Researcher: The target is the photosystem II reaction center protein Psb28 from Synechococcus sp.: MSKAAIQFFRGVNEPVVPDIRLTRSRDGRTGQATFRFEQPAAIAPETMGDITGMWMVDEEGEMVTREVNGKFVNGTASALEAVYSWKSEQDFERFMRFAQRYADANGLGYSQSQDSDQTEGADNQQA

The starting antibody Fv is: VH: QVQLVQSGAEVKKPGASVKVSCKASGYTFTDYFIHWVRQAPGQGLEWVGWIDPDSGNTFYAQKFRGRVTMTRDTSISTAYMELSRLRSDDTAVYYCARLITYRIDDYSYDAPWGRGTLVTVSS VL: QAVLTQPPSVSGAPGQRVTISCTGSSSNVAIFLRVHWYQQLPGTAPKLLIYENYYRASGVPDRFSGSKSGTSASLAITGLQAEDEADYYCQSSDVNTDTVVFGGGTQLTVL

The two are predicted to dock like this:
């Protein structure tokens, strides 16, 4: 069973964890996530020209965006930016399941205790 | 300049209701949610809920459901918060504010607050 | 519902650096964490200081800065001044319900 991962090359997990900015429409049904990867493994000079998309892969399958752009400083690639857009509540819910799995796989959740620690109003801070 | 101007202080007895107003100016009133936040003496900020002035839709924090009603009058760019069945622990300053959330319409990053309305509940 | 935890108090002498932490308790909040910071001077309404983890609101001196790491956000104040003595609140929202969460607040004392 594959863990949740992001791939710029099919079958190759990107180890750099991005900063993700989420923006929703006023009615909450549509929106986008903007991913920014600082110095990702995928920007190696010999392979960067081969990037045609970003795949978000988990146990449910995969989602893809083709809106992937290199960011350059002094002619040298330093970051990748990708934009994933959803057009329905179902697509948003699917994306959120991936995001939670991806966060867990990369130690970006709260405690190592899994989802049972998501208690509303509780002061359960864990490192 | 963006302003949120609130109604004056109120003194109420337990069991009564209070209605606080918040008049917006300097921007298009229906473009942004209005949030209500209260602060009891010596305490932190407590979120009460929001109203979307365009649709009139509301969302209340669970603690206040059944006692709070948020309304607005778009013709005078004014939001209202009414809290019923007042108790002494409802004594607080009540603020209206535009707050920043994940919604695209909230990204103005201006985040204005009213000056607050003191509501005192005492026998 | 998400919880934001702040230390109840911090202190520093004039000219020093202090930091105030704001730690979330939900995994989906962590990866999307967008924290806003407010300064509340005694007897006044809160005023936006830092938005979206990093950016200073208009008119805020550059000795105030924000950062984020994992489930935590931090406010840093360098060159501490007597006028910085205030309460500081972090704020985020729930991405699913648009409910707003404030931290418990941090009282900054300038010695």
């Amino acid at each position: 069973m594959s863990k949740a991962a992001i791939q710029f090359f099919r079958g190759v997990n990107e180890p750099v964890v991005p900063d993700i900015r989420l923006t929703r429409s006023r009615d909450g049904r549509t929106g986008q996530a903007t991913f920014r990867f600082e110095q990702p493994a995928a920007i190696a000079p010999e392979t960067m020209g081969d990037i045609t998309g970003m795949w978000m892969v988990d146990e449910e399958g995969e989602m893809v965006t083709r809106e992937v752009n290199g960011k350059f400083v002094n002619g040298t690639a330093s970051a990748l930016e990708a934009v994933y857009s959803w057009k329905s509540e179902q697509d948003f819910e699917r994306f959120m399941r991936f995001a939670q799995r991806y966060a867990d796989a990369n130690g970006l959740g709260y405690s190592q205790s899994q989802d049972s620690d998501q208690t509303e109003g509780a002061d359960n801070q864990q490192a | 300049q963006v302003q949120l101007v609130q109604s004056g202080a109120e003194v109420k007895k337990p069991g009564a209701s209070v209605k606080v107003s918040c008049k917006a100016s300097g921007y298009t009133f229906t473009d942004y949610f209005i949030h209500w936040v209260r602060q009891a003496p010596g305490q932190g900020l407590e979120w009460v809920g929001w109203i979307d002035p365009d649709s009139g839709n509301t969302f209340y924090a669970q603690k206040f459901r059944g006692r709070v009603t948020m309304t607005r009058d778009t013709s005078i760019s004014t939001a209202y918060m009414e809290l019923s069945r007042l108790r002494s622990d409802d004594t607080a300053v009540y603020y209206c504010a535009r707050l920043i959330t994940y919604r695209i319409d909230d990204y103005s990053y201006d985040a204005p607050w009213g000056r607050g309305t003191l509501v005192t509940v005492s026998s | 519902q998400a919880v934001l935890t702040q230390p109840p108090s911090v202190s520093g002498a004039p000219g020093q650096r202090v930091t105030i932490s704001c730690t979330g308790s939900s995994s989906n909040v962590a990866i999307f964490l967008r924290v806003h910071w407010y300064q509340q001077l005694p007897g006044t309404a809160p005023k936006l200081l830092i938005y979206e983890n990093y950016y200073r609101a208009s008119g805020v001196p550059d000795r105030f800065s924000g950062s984020k790491s994992g489930t935590s956000a931090s406010l840093a104040i360098t060159g501490l001044q007597a006028e910085d003595e205030a309460d500081y609140y972090c704020q985020s929202s729930d991405v699913n319900t648009d409910t707003v969460v404030f931290g418990g607040g941090t009282q900054l004392t300038v010695l």

Where do they meet?

Modeller: The heavy chain surrounds target Arg26 and pairs with the backbone of target Arg24. The light chain covers a hydrophobic patch between the target's Ile20–Leu22 strand and its Phe92–Ala103 helical stretch. All structures and binding effects here are computed, not measured. Numbering is sequential along each chain, and residues without a chain label are the target's.

Researcher: What does heavy-chain p.Arg103Phe/p.Ile104Arg with light-chain p.Asn96Arg do?

Modeller: It is predicted to strengthen binding and becomes the best design so far, the base for further substitutions. Heavy-chain Phe103 replaces a positive charge near Arg24 with a ring lying against it, while position 104 keeps its backbone pairing. Light-chain position 96, previously peripheral, gains a salt bridge to Glu93. Better charge matching probably contributes.

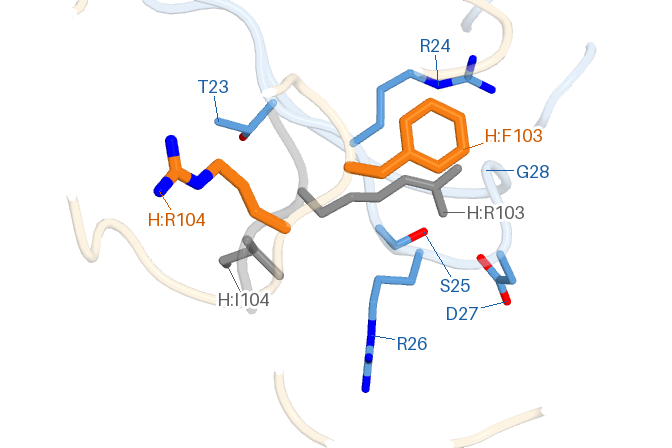
Heavy-chain p.Arg103Phe/p.Ile104Arg near Arg24 and Arg26, with old side chains gray, new ones orange and target residues blue. Each close-up shows one of several predicted models, with close polar atoms joined by dashes; only those that persist from model to model count as bonds in the text.

Researcher: And heavy-chain p.Phe103Trp with light-chain p.Asn28Leu/p.Arg96Trp?

Modeller: The predicted effect is negative. Light-chain Leu28 reaches Ala99 and Gln100, but the Glu93 salt bridge disappears, and heavy-chain Trp103 only grazes the arginines that phenylalanine rested against.

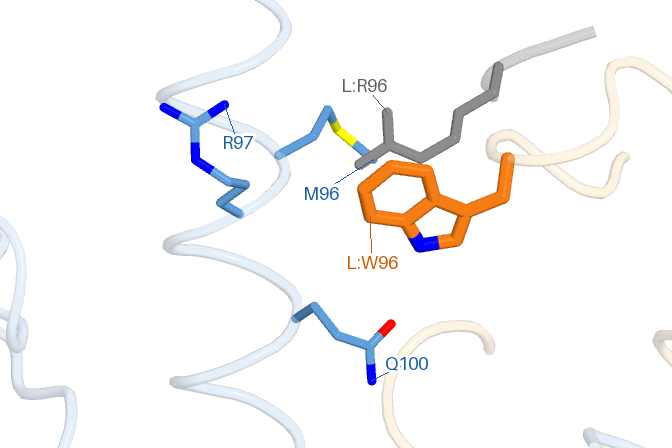
Light-chain p.Arg96Trp near Met96 and Gln100, with the old binder overlaid on the new pose.

Researcher: What about heavy-chain p.Asn57Arg with light-chain p.Tyr55Asn/p.Val95Ile?

Modeller: The calculation slightly favors it, and all three carry forward. Heavy-chain Arg57 reaches the Arg26 backbone with a hydrogen bond that asparagine lacked, possibly explaining the gain. Light-chain Ile95 keeps Leu22 and Phe92 but loses Met96; light-chain position 55 has no lasting contact either way.

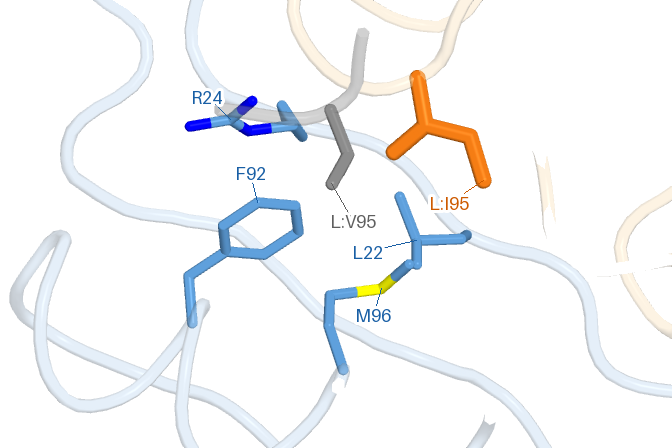
Light-chain p.Val95Ile near Leu22, Phe92 and Met96.

Researcher: Heavy-chain p.Thr30Gln/p.Asp31Gln with light-chain p.Phe32Trp?

Modeller: Predicted binding is about unchanged, so the variant is not kept. Heavy-chain position 30 bonds to Arg26 through its backbone, which glutamine preserves, and position 31 stays marginal. Light-chain Trp32 covers much the same patch, minus Phe95.

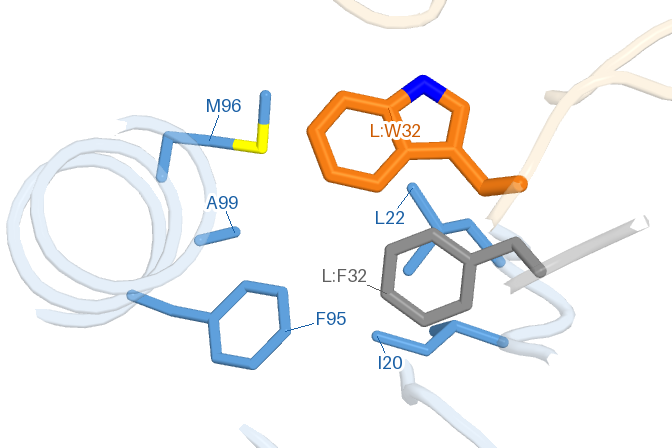
Light-chain p.Phe32Trp near Ile20, Leu22 and Phe95.

Researcher: How does heavy-chain p.Arg57Asn/p.Phe103Tyr/p.Arg104Tyr fare?

Modeller: It is predicted to weaken binding. Heavy-chain Tyr104 adds contact with Gln32, but Arg26 loses its hydrogen bond from heavy-chain position 57 and its salt bridge with heavy-chain Asp105, which may outweigh that.

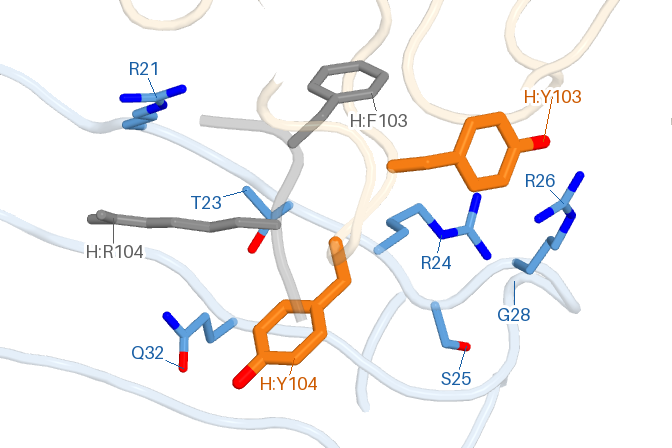
Heavy-chain p.Phe103Tyr/p.Arg104Tyr near Arg24, Arg26 and Gln32.

Researcher: And heavy-chain p.Arg57Asn/p.Phe103Arg/p.Arg104Ile?

Modeller: This is disfavored by the calculation. Restoring the starting heavy chain puts a positive charge back beside Arg24 and loses the backbone pairing at heavy-chain position 104. The earlier gains therefore seem not to come from the light chain alone.

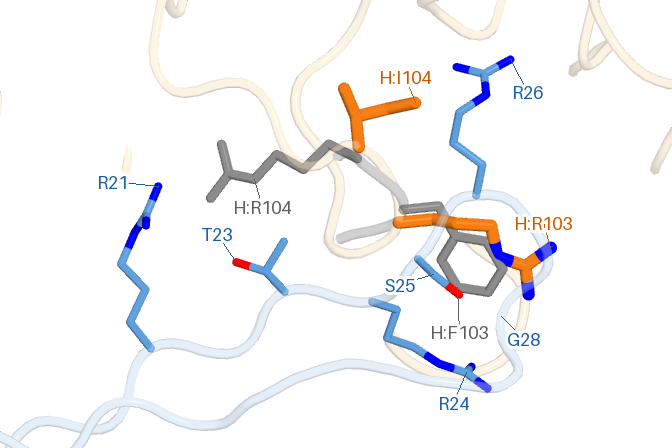
Heavy-chain p.Phe103Arg/p.Arg104Ile near Thr23, Arg24 and Arg26.

Researcher: Heavy-chain p.Tyr107Trp/p.Tyr109Glu with light-chain p.Ile31Met?

Modeller: The predicted effect is neutral, and nothing carries forward. Either ring at heavy-chain position 107 lies against Arg21 and Thr23, and heavy-chain Tyr109 has little contact to lose. Light-chain Met31 preserves hydrophobic contact with Ile20 and target Tyr102.

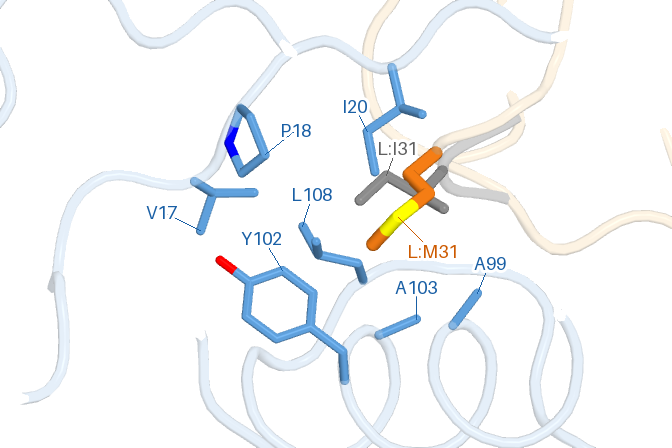
Light-chain p.Ile31Met near target Ile20, Tyr102 and Ala103.

Researcher: What does light-chain p.Phe32Leu do alone?

Modeller: It is predicted to strengthen binding, giving a new best design so far. Leucine touches the same residues as phenylalanine: Ile20, Leu22, Phe95, Met96 and Ala99. Those contacts alone don't explain the gain; perhaps the smaller side chain fits better as the pose adjusts and light-chain Val29 reaches Ala99.

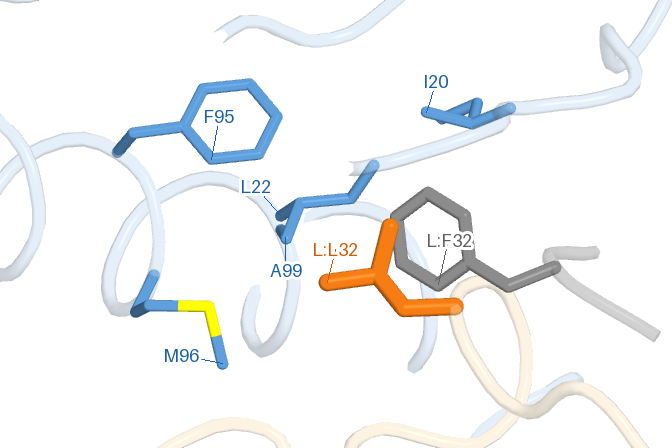
Light-chain p.Phe32Leu among Ile20, Leu22, Phe95, Met96 and Ala99.

Researcher: Heavy-chain p.Arg57Glu with light-chain p.Ile31Trp/p.Ile95Asp?

Modeller: The calculation strongly disfavors it, and no reliable pose emerges. Both light-chain isoleucines occupy hydrophobic surfaces, so added bulk at 31 or charge at 95 could be responsible, as could losing the heavy-chain arginine's hydrogen bond.

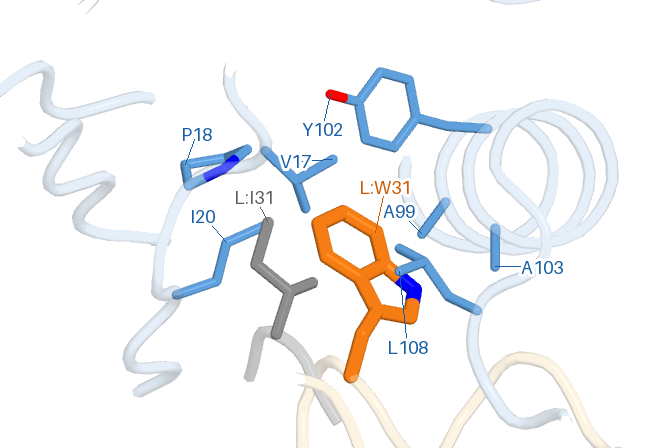
Light-chain p.Ile31Trp with target Ile20, Tyr102 and Leu108.

Researcher: What about heavy-chain p.Asp52Trp/p.Asp105Tyr with light-chain p.Val29His?

Modeller: It is predicted to weaken binding greatly. Both aspartates form salt bridges with Arg26; the aromatic replacements touch it but cannot balance its charge, a likely cost. Light-chain His29 also trades Ala99 contact for Met96.

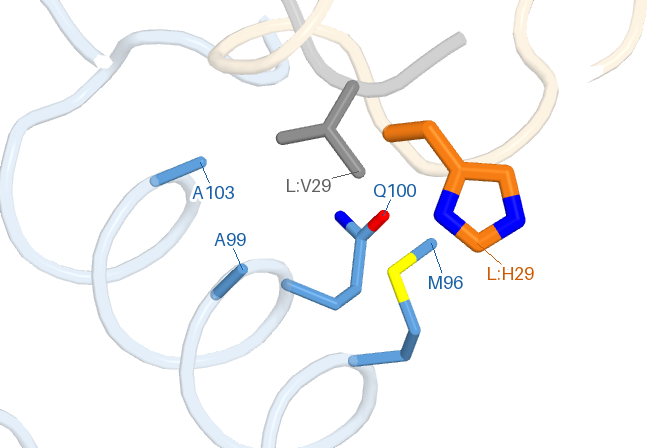
Light-chain p.Val29His near Met96, Ala99 and Gln100.

Researcher: Heavy-chain p.Phe103Tyr with light-chain p.Leu32Phe/p.Arg96Ile?

Modeller: The predicted effect is strongly negative. The variant undoes the favorable leucine, and light-chain Ile96 gives up arginine's contacts with Glu93, Phe92 and Arg24. Heavy-chain Tyr103 still meets Arg24 and Arg26, so the light chain seems the likelier cause.

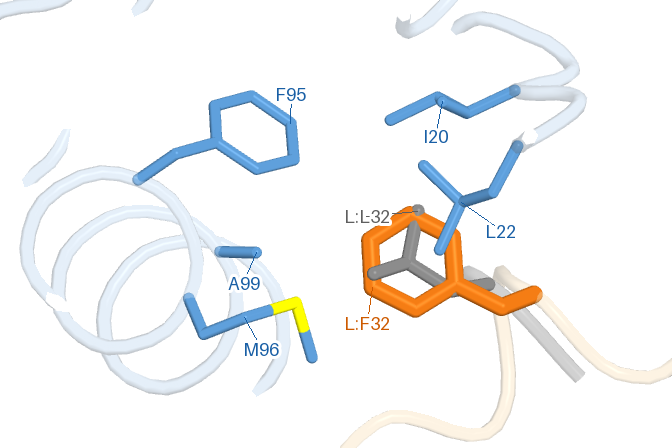
Light-chain p.Leu32Phe near Ile20, Leu22 and Phe95.

Researcher: And heavy-chain p.Asp54Trp/p.Tyr102Leu with light-chain p.Leu32Tyr?

Modeller: Predicted binding is far weaker. Light-chain Tyr32 loses Phe95 and Ala99, and its hydroxyl may suit this hydrophobic patch poorly. Heavy-chain Leu102 keeps the backbone pairing but loses Leu22, while heavy-chain position 54 remains peripheral.

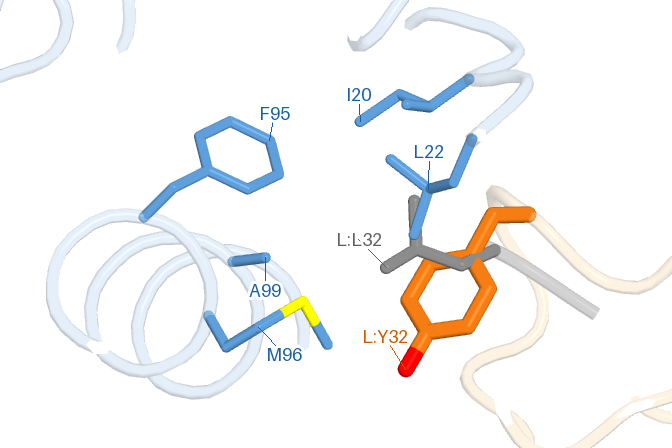
Light-chain p.Leu32Tyr near Leu22, Phe95 and Ala99.

Researcher: Heavy-chain p.Asp52Lys with light-chain p.Ile31Tyr/p.Ile95Tyr?

Modeller: This is heavily disfavored by the calculation, with a pose too uncertain to read. Plausibly, lysine repels Arg26 where aspartate attracted it, and the tyrosines crowd sites that accommodate isoleucine.

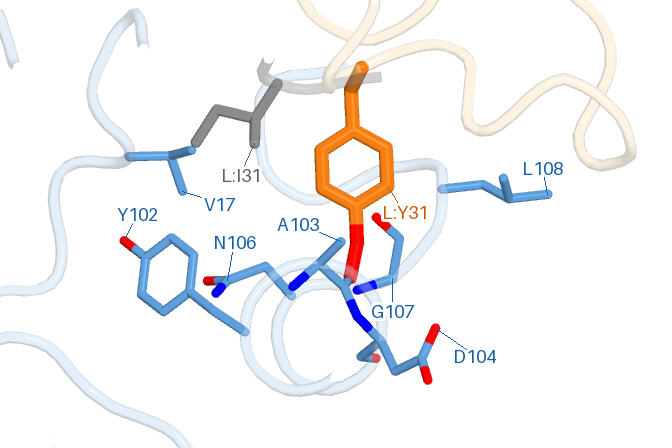
Light-chain p.Ile31Tyr with target Tyr102, Ala103 and Leu108.

Researcher: How about light-chain p.Ile31Glu/p.Arg34Ile/p.Ile95Glu?

Modeller: The predicted effect is large and negative, again without a dependable pose. Two hydrophobic contact residues become charged, which is probably costly to bury, and the arginine that pairs with Asp19 is gone.

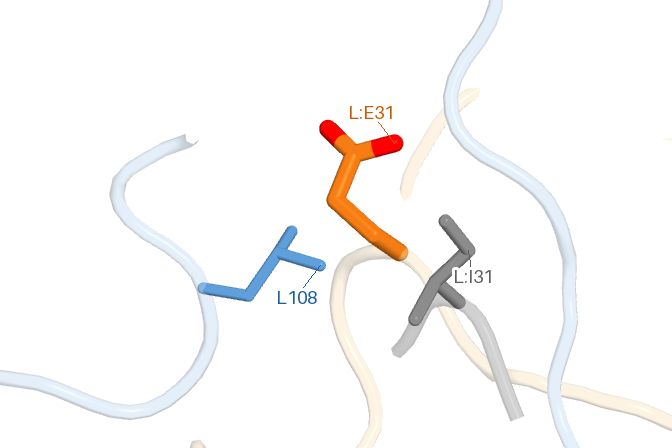
Light-chain p.Ile31Glu with Leu108, the old binder overlaid on the new pose.

Researcher: What does light-chain p.Val29Ile do alone?

Modeller: It is predicted to weaken binding. Both side chains touch Ala99 and Gln100, but the pose moves, separating light-chain Ile31 from Leu108 and heavy-chain Tyr107 from Gln32. There may be little room for the extra carbon.

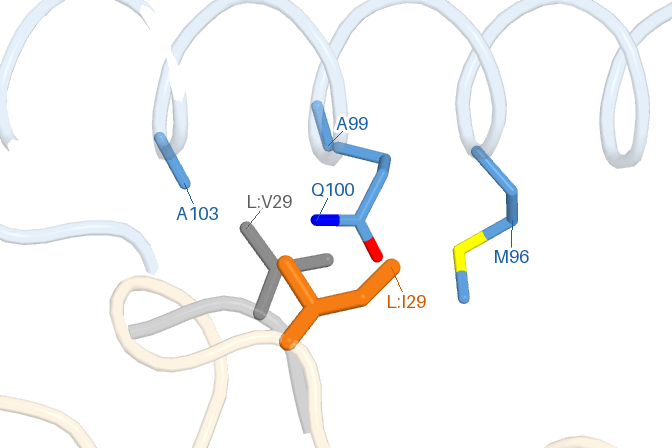
Light-chain p.Val29Ile near Ala99 and Gln100.

Researcher: And light-chain p.Val29Ile with heavy-chain p.Phe103Tyr/p.Arg104Glu?

Modeller: The calculation slightly disfavors it against the best design so far. The Leu108 contact is again lost. Heavy-chain Tyr103 adds a hydrogen bond to Arg24, perhaps compensating in part, and heavy-chain Glu104 keeps the backbone pairing despite its reversed charge.

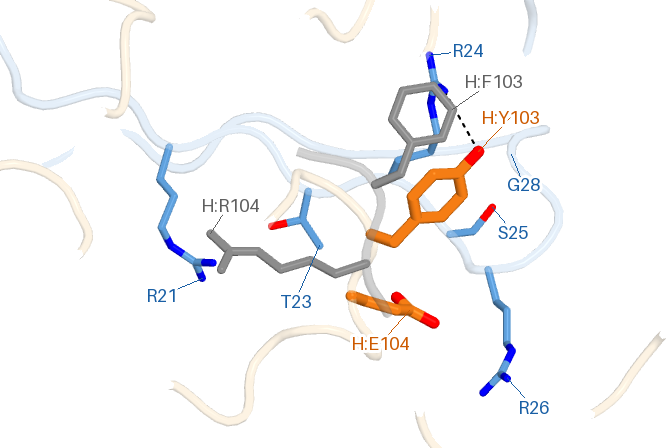
Heavy-chain p.Phe103Tyr/p.Arg104Glu near Arg24, Ser25 and Arg26.

Researcher: Heavy-chain p.Thr30Glu/p.Arg57His with light-chain p.Arg34Gln?

Modeller: Predicted binding hardly moves, and the variant is not adopted. Heavy-chain Glu30 retains the backbone bond to Arg26. Heavy-chain position 57 loses its hydrogen bond and light-chain position 34 its Asp19 salt bridge, suggesting neither is essential.

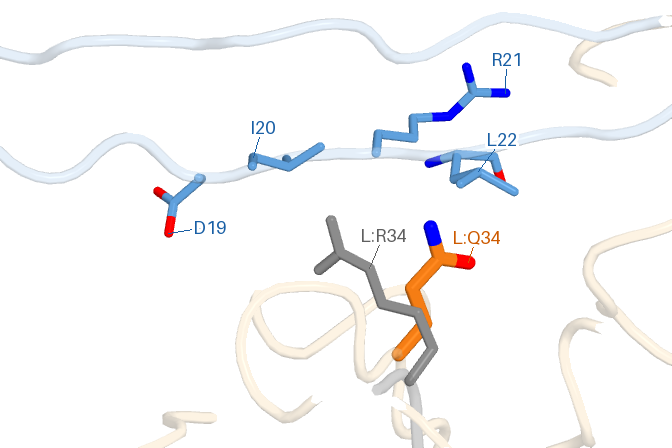
Light-chain p.Arg34Gln near Asp19, Ile20 and Arg21.

Researcher: What about heavy-chain p.Tyr102Trp/p.Arg104Asp/p.Asp105Gln?

Modeller: The predicted effect is negative. Heavy-chain Trp102 preserves tyrosine's contacts, but heavy-chain Asp104 no longer pairs with the Arg24 backbone, and heavy-chain Gln105 cannot form the Arg26 salt bridge. Either loss could matter.

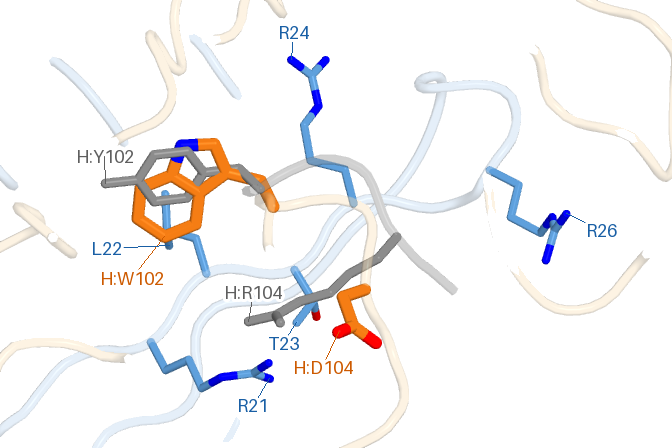
Heavy-chain p.Tyr102Trp/p.Arg104Asp near Arg21, Leu22 and Arg24.

Researcher: Which design is best overall?

Modeller: It carries heavy-chain p.Asn57Arg/p.Arg103Phe/p.Ile104Arg and light-chain p.Phe32Leu/p.Tyr55Asn/p.Val95Ile/p.Asn96Arg. The calculation favors it greatly over the start and models its interface confidently. Its sequence is: VH: QVQLVQSGAEVKKPGASVKVSCKASGYTFTDYFIHWVRQAPGQGLEWVGWIDPDSGRTFYAQKFRGRVTMTRDTSISTAYMELSRLRSDDTAVYYCARLITYFRDDYSYDAPWGRGTLVTVSS VL: QAVLTQPPSVSGAPGQRVTISCTGSSSNVAILLRVHWYQQLPGTAPKLLIYENYNRASGVPDRFSGSKSGTSASLAITGLQAEDEADYYCQSSDIRTDTVVFGGGTQLTVL

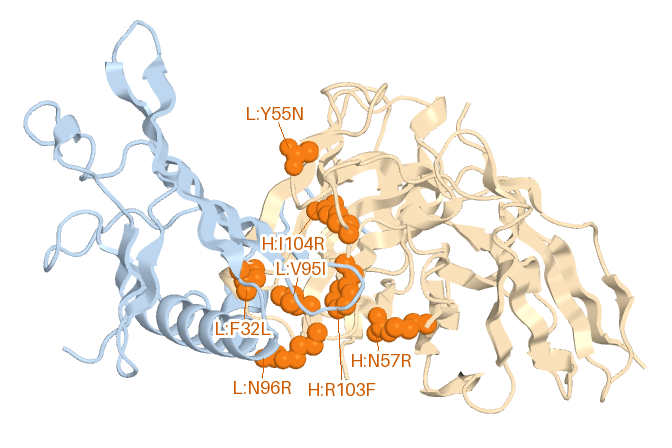
The final complex, with the target pale blue, the binder pale orange and side chains that differ from the start as orange spheres.

Researcher: What does this target want from a binder?

Modeller: Around Arg26, the predictions favor aspartates at heavy-chain positions 52 and 105. Along Arg24, they favor backbone pairing from heavy-chain positions 102 and 104, with an uncharged ring, preferably phenylalanine, between them. On the hydrophobic patch they favor modest aliphatic side chains, namely light-chain Val29, Ile31, Leu32 and Ile95, with light-chain Arg96 reaching Glu93 at the edge.

They disfavor variants that remove the acids around Arg26, put positive charge at heavy-chain position 52 or 103, enlarge light-chain Val29, or place acids or large rings at light-chain positions 31 and 95. Only the preferences at light-chain positions 29 and 32 rest on single substitutions; the others are inferred from combinations.